Scientist: The target is a DUF1493 family protein from Bacteroidales: MTIRAYITDKLKAYGITEAQLVDLSISSGLKLDSDVMDNDPTAVGIALTQTLEECILAPRLSSVSESGFSMSWNYDSVGKYYLWLCRKWGVTPNDDVLGMLGISTIIDRTDNW

The starting design is a 90-residue minibinder: QSLNISDFEDLSDNERNAWMLYQMIIDVAEDGEDGDEDDEELFDFVVDQLLDLEKQDEEVAGSELVKEIKKSAAEAAKENMGPEYAAALV

Backbone model:
Amino acid sequence: MTIRAYITDKLKAYGITEAQLVDLSISSGLKLDSDVMDNDPTAVGIALTQTLEECILAPRLSSVSESGFSMSWNYDSVGKYYLWLCRKWGVTPNDDVLGMLGISTIIDRTDNW
Amino acid sequence: QSLNISDFEDLSDNERNAWMLYQMIIDVAEDGEDGDEDDEELFDFVVDQLLDLEKQDEEVAGSELVKEIKKSAAEAAKENMGPEYAAALV
């Protein structure tokens, strides 16, 4: 399975675009046509997580409004998944993403008590 | 695979949510760790959301695209987590 197919399958529900796949390739150095199994699993996981951030933060440019969060998303599940990915792959959660997903700022700021 | 999502664009919001949730199951099954509480919490939460969604909406239960990914999720859960996890996706 190629990196392109792998990432596309996981992020279809968030409206991933070709531009975002190109951004993934540039930022991660992963080749979209390479096999997932030939790549470092951690590099792939980081790339997936950061591309999900980009999907969530980017309003859909042609047809998606602010209500894009309510179109096909279960906010609680997406929030749990995003935090799971961040923990799994060592990515620092993006505060703007957490805000858009409605994740509690108290949980996000536990270390600031 | 191309960025052609025309079949995906024809899905209802509930069908898209089901697809999304089954993809989360696949990730937990493939990349999760045995006995990890956070993995089990995500799995259990997403399964509850899927069961509620399929109960409420016959279009989701009958969707060929959702059925296809549901098979993949059940196989991943069976191979990586055990048959009891696959049975939860029934």

How does it sit?

Colleague: Its first two helices lie against a helical patch of the target, where the aromatic Tyr14, Tyr81 and Trp84 are flanked by the positive Lys10, Lys12, Lys80, Arg87 and Lys88. All structures and outcomes here are computed predictions about the interface, not measurements.

Scientist: Take Ser2Asp+Val28Lys. The binder's Ser2 has no lasting contact, and Val28, in helix 1, rests on the target's Trp84.

Colleague: That is predicted to be harmful. Lys28 still meets Trp84, but the binder's nearby Asp31 loses the target's Lys88 and Trp89. A positive charge may sit poorly here, though the changes aren't separated.

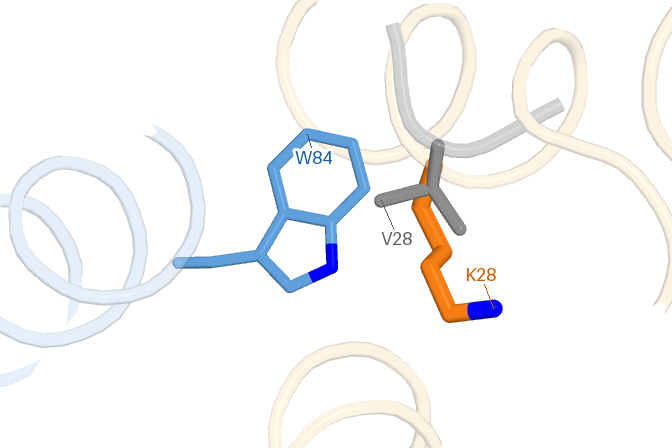
Val28Lys beside Trp84, with the old side chain gray, the new one orange and target residues blue. The close-ups each come from a single predicted structure, whose polar contacts are dashed; the discussion ignores those that don't recur across predictions.

Scientist: What about Asn17Leu+Phe45Gln? Asn17, in helix 1, touches the target's Trp73 and hydrogen-bonds to the backbone of Ser72 and Asn74. Phe45, in helix 2, lies against Asp76, Ser77 and Lys80.

Colleague: Harmful, by prediction. Leu17 only touches Asn74, and Gln45 only Lys80. Losing either the hydrogen bonds or the ring's broad surface could be responsible.

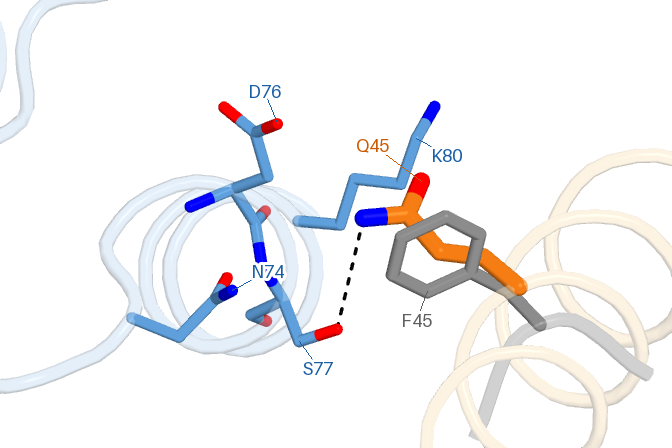
Phe45Gln with the target's Asn74, Asp76, Ser77 and Lys80.

Scientist: And Asp38Glu+Lys67Arg? Asp38, in helix 2, forms a salt bridge with the target's Arg87. Lys67, in helix 4, has no steady partner.

Colleague: The pair is predicted to be harmless, with no gain. Both keep their charge: Glu38 retains the bridge, and Arg67 stays out of contact.

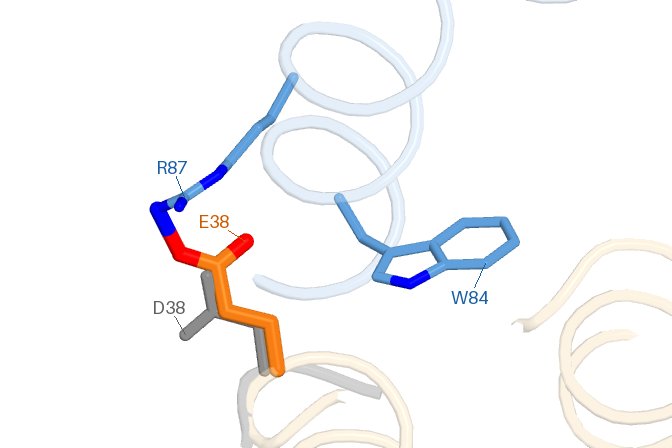
Asp38Glu near the target's Trp84 and Arg87.

Scientist: Asp27Leu+Asp36Asn? Asp27, in helix 1, bridges to the target's Lys10, hydrogen-bonds to Tyr81 and touches Trp84. Asp36, in a loop, has no regular contact.

Colleague: This candidate is predicted to be harmful. Leu27 keeps the same neighbours but can form neither polar bond, which is the likeliest cause.

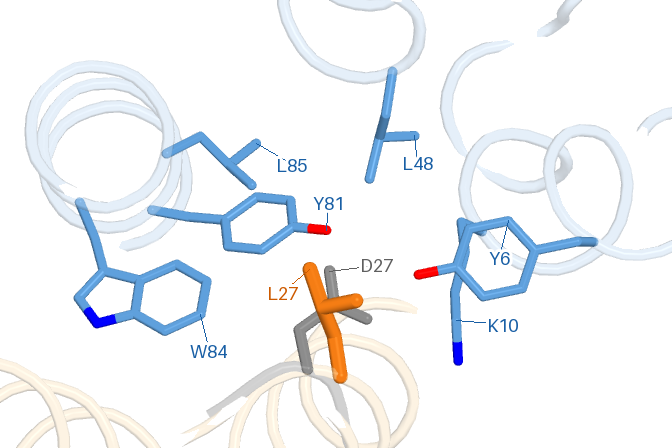
Asp27Leu among target residues including Lys10, Tyr81 and Trp84.

Scientist: How does Asn17Asp+Phe45Trp fare? That replaces the backbone-bonding asparagine and the ring over the target's Asp76, Ser77 and Lys80.

Colleague: It comes out harmless in the predictions, though the binder shifts position. Asp17 hydrogen-bonds to Asn74 and Ser77, and Trp45 covers the same residues as phenylalanine. Keeping a polar group and a ring seems sufficient.

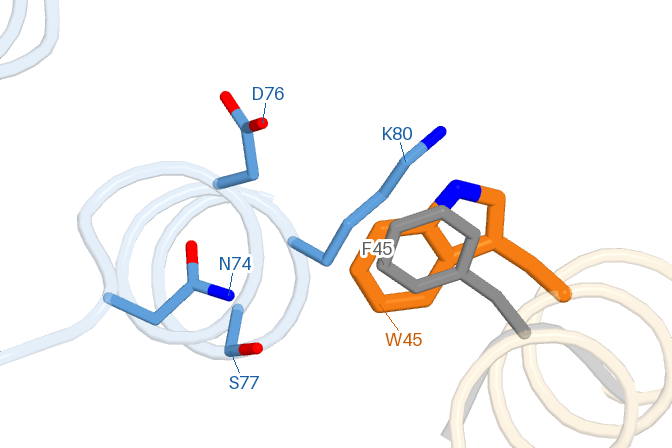
Phe45Trp with the target's Asn74, Asp76, Ser77 and Lys80.

Scientist: Consider Asp27Trp+Asp38Tyr, replacing the acids paired with the target's Lys10 and Arg87.

Colleague: That is predicted to be very harmful. The rings touch those same partners, but both salt bridges vanish, and position 27 loses Tyr81 and Trp84. Bulk apparently cannot replace charge pairing, though each change's share is unknown.

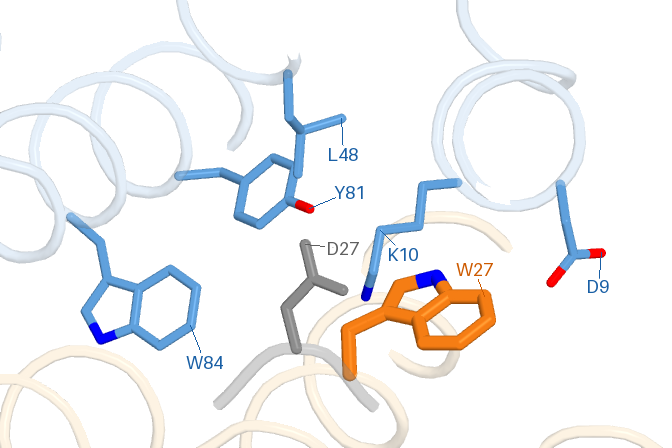
Asp27Trp among target residues including Lys10, Tyr81 and Trp84.

Scientist: What of Arg16Glu? Arg16, in helix 1, only grazes the target's Ala13.

Colleague: It is predicted to be helpful, and becomes the working design. Glu16 forms a salt bridge with the target's Lys12, plausibly turning repulsion into attraction. That comes despite the binder's Phe8 losing contact with Lys12 and Ala13.

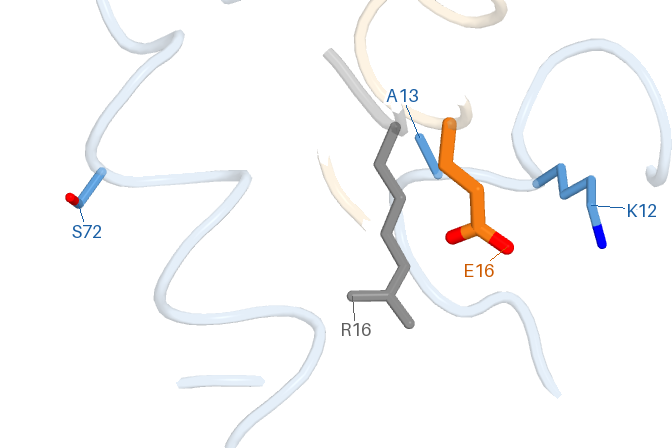
Arg16Glu near the target's Lys12, Ala13 and Ser72.

Scientist: On that background, Leu11Met? This loop leucine hardly reaches the target's Lys12.

Colleague: The prediction is harmless. Met11 does settle against Lys12, but that seems to add little, so leucine stays.

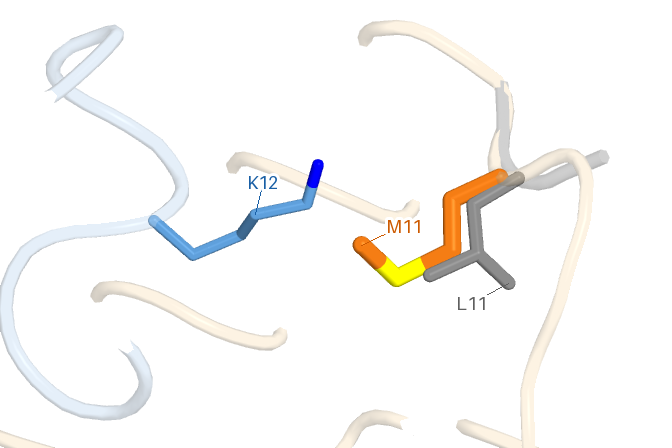
Leu11Met beside the target's Lys12.

Scientist: Met20Ile? Met20, in helix 1, nestles among the target's Ala13, Tyr14, Asn74 and Val78.

Colleague: Here the change is predicted to be harmful. Ile20 keeps Ala13 and Tyr14 but misses Asn74 and Val78, and the binder's Glu16 loses its bridge. The shorter, branched side chain probably cannot span the site.

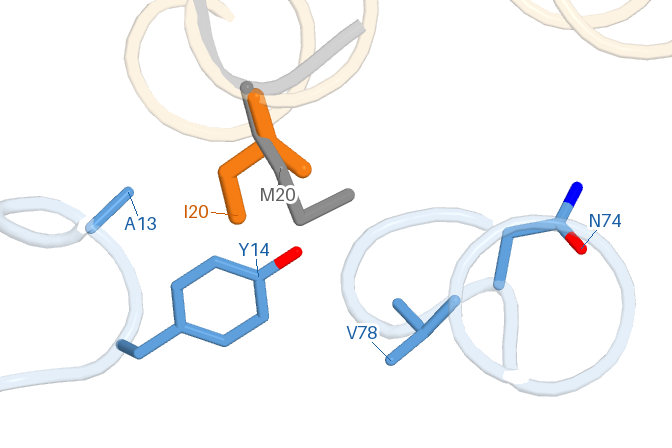
Met20Ile with the target's Ala13, Tyr14, Asn74 and Val78.

Scientist: Asp38Glu+Leu42Ile? Asp38 pairs with the target's Arg87, and Leu42, in helix 2, contacts Lys80, Tyr81 and Trp84.

Colleague: Together they are predicted to be harmless, and neither is kept. Glu38 holds the bridge, while Ile42 touches only Trp84. The contacts don't explain why that loss costs so little.

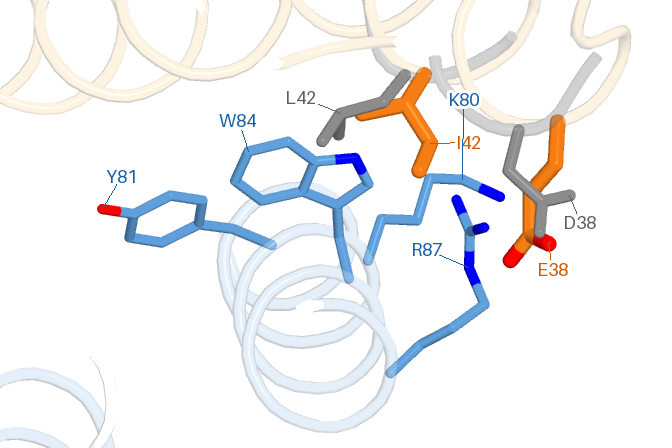
Leu42Ile and Asp38Glu with the target's Lys80, Tyr81, Trp84 and Arg87.

Scientist: And Val28Leu, at the valine resting on the target's Trp84?

Colleague: Predicted to be harmful. Leu28 still touches Trp84, but contacts rearrange along helix 1, and Glu16 parts from the target's Lys12. Since lysine also featured in a poorer candidate, space here may be tight.

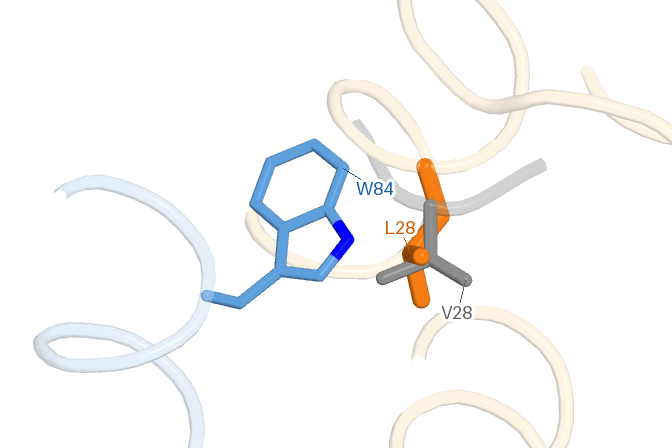
Val28Leu against the target's Trp84.

Scientist: What happens with Asp39Arg? Asp39, in helix 2, hydrogen-bonds to the target's Trp84.

Colleague: The charge reversal is predicted to be harmless, though not adopted. Arg39 merely brushes Trp84, suggesting that the hydrogen bond is dispensable here.

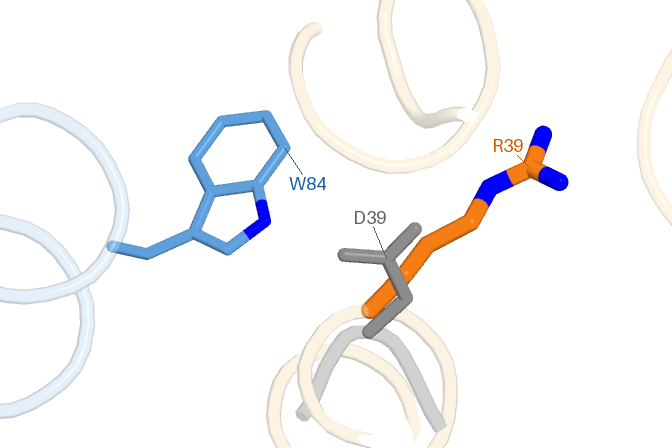
Asp39Arg beside the target's Trp84.

Scientist: Gln1Ser+Leu42Phe? Gln1 makes no lasting contact, and Leu42 sits against the target's Lys80, Tyr81 and Trp84.

Colleague: This pair is predicted to be helpful, and both join the working design. Phe42 keeps those partners, and its ring may fit the aromatic surface more fully. Ser1 stays out of contact, so Phe42 is the likelier contributor, although it isn't tested alone.

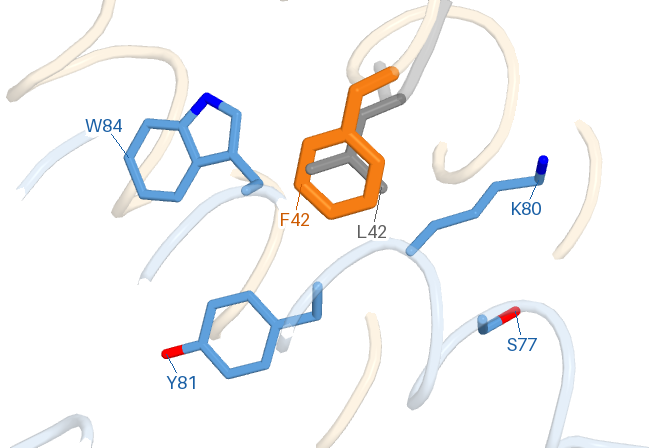
Leu42Phe with the target's Ser77, Lys80, Tyr81 and Trp84.

Scientist: Asp38Glu+Phe45Tyr? Asp38 now scarcely reaches the target's Arg87, while Phe45 still covers Asp76, Ser77 and Lys80.

Colleague: Helpful, the predictions say, so both are carried forward. The longer Glu38 restores the Arg87 bridge. Tyr45 preserves the ring's contacts and adds hydrogen bonds to Asp76 and Ser77. Earlier pairs containing Glu38 brought no gain, which hints at tyrosine, but the background has changed and both may matter.

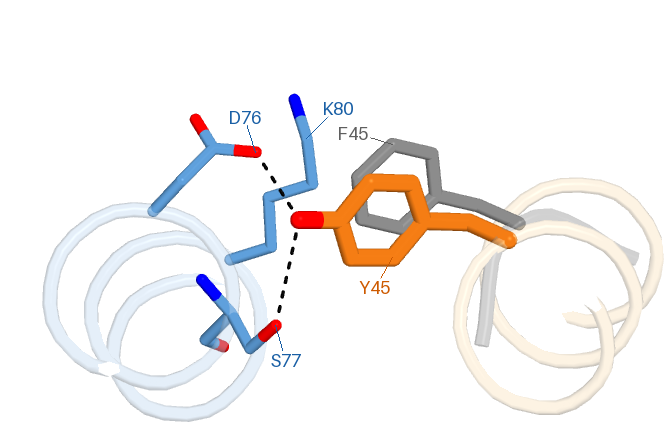
Phe45Tyr with the target's Asp76, Ser77 and Lys80.

Scientist: Met20Gln+Asp39Glu? Met20 spans the target's Ala13, Tyr14, Asn74 and Val78. Asp39 bonds to Trp84 and now also bridges to Arg87 and Lys88.

Colleague: That combination is predicted to be harmful. Gln20 hydrogen-bonds to the backbone of Lys10 but, like isoleucine, misses Asn74 and Val78. Glu39 keeps Trp84 and Arg87 while losing Lys88. Position 39 tolerated arginine earlier, so losing methionine seems the likelier cause.

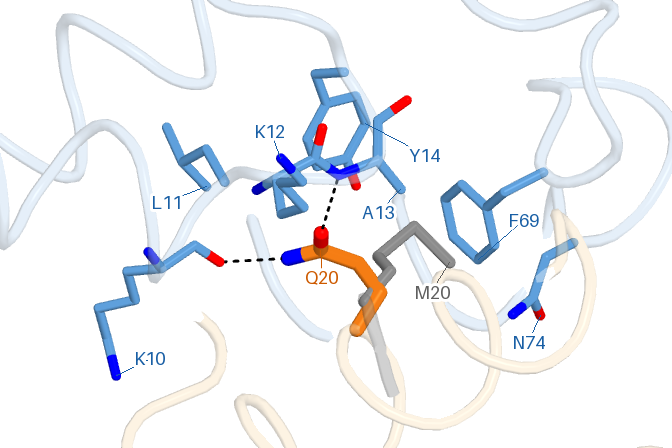
Met20Gln among target residues including Lys10, Ala13, Tyr14 and Asn74.

Scientist: Tyr45Glu+Leu53Tyr? Tyr45 bonds to the target's Asp76 and Ser77 and leans on Lys80. Leu53, in helix 2, just skims Trp73.

Colleague: The predicted effect is severely harmful. Glu45 gains a salt bridge with Lys80 but abandons Asp76 and Ser77, and Tyr53 only grazes Asn74. Removing the ring and putting an acid near Asp76 probably outweighs the new bridge, though Tyr53 may contribute.

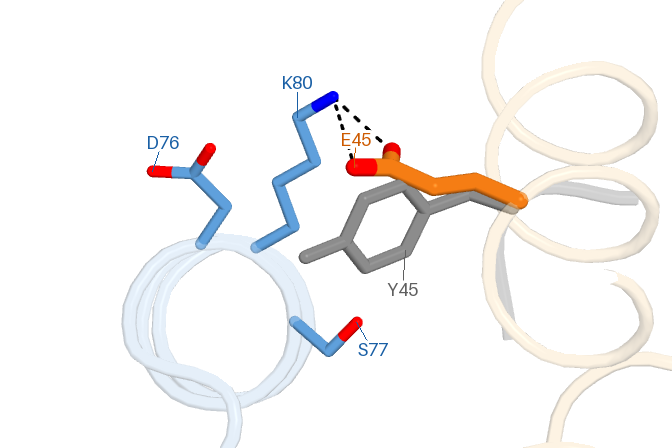
Tyr45Glu with the target's Asp76, Ser77 and Lys80.

Scientist: Which design is best overall?

Colleague: The one carrying Gln1Ser+Arg16Glu+Asp38Glu+Leu42Phe+Phe45Tyr, predicted to be far better than the start, with a confidently modelled interface: SSLNISDFEDLSDNEENAWMLYQMIIDVAEDGEDGDEEDEEFFDYVVDQLLDLEKQDEEVAGSELVKEIKKSAAEAAKENMGPEYAAALV

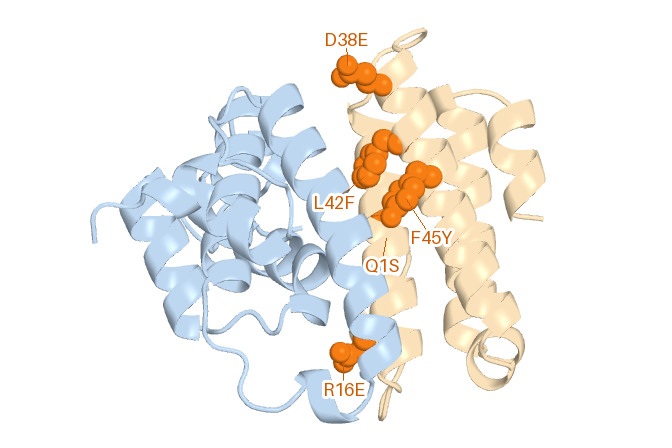
The final complex, with the target pale blue, the binder pale orange and side chains that differ from the start as orange spheres.

Scientist: So what does this target want from a binder?

Colleague: The predictions favor a hydrophobic centre edged with acids. The centre has the long, flexible Met20 reaching the target's Val78, the small Val28 on Trp84, and Phe42 against Tyr81 and Trp84. Position 45 suits a ring, preferably tyrosine bonding to Asp76 and Ser77, and position 17 a polar group near Asn74.

At the edges, they favor the binder's Asp27 facing Lys10 and Tyr81, and Glu38 facing Arg87. Glutamate also beats arginine at 16, although its Lys12 bridge isn't a steady feature of the final model.

They argue against hydrophobic replacements for Asp27, isoleucine or glutamine at 20, larger side chains at 28, and losing the ring at 45. Several of those lessons rest on paired changes, so they remain inferences.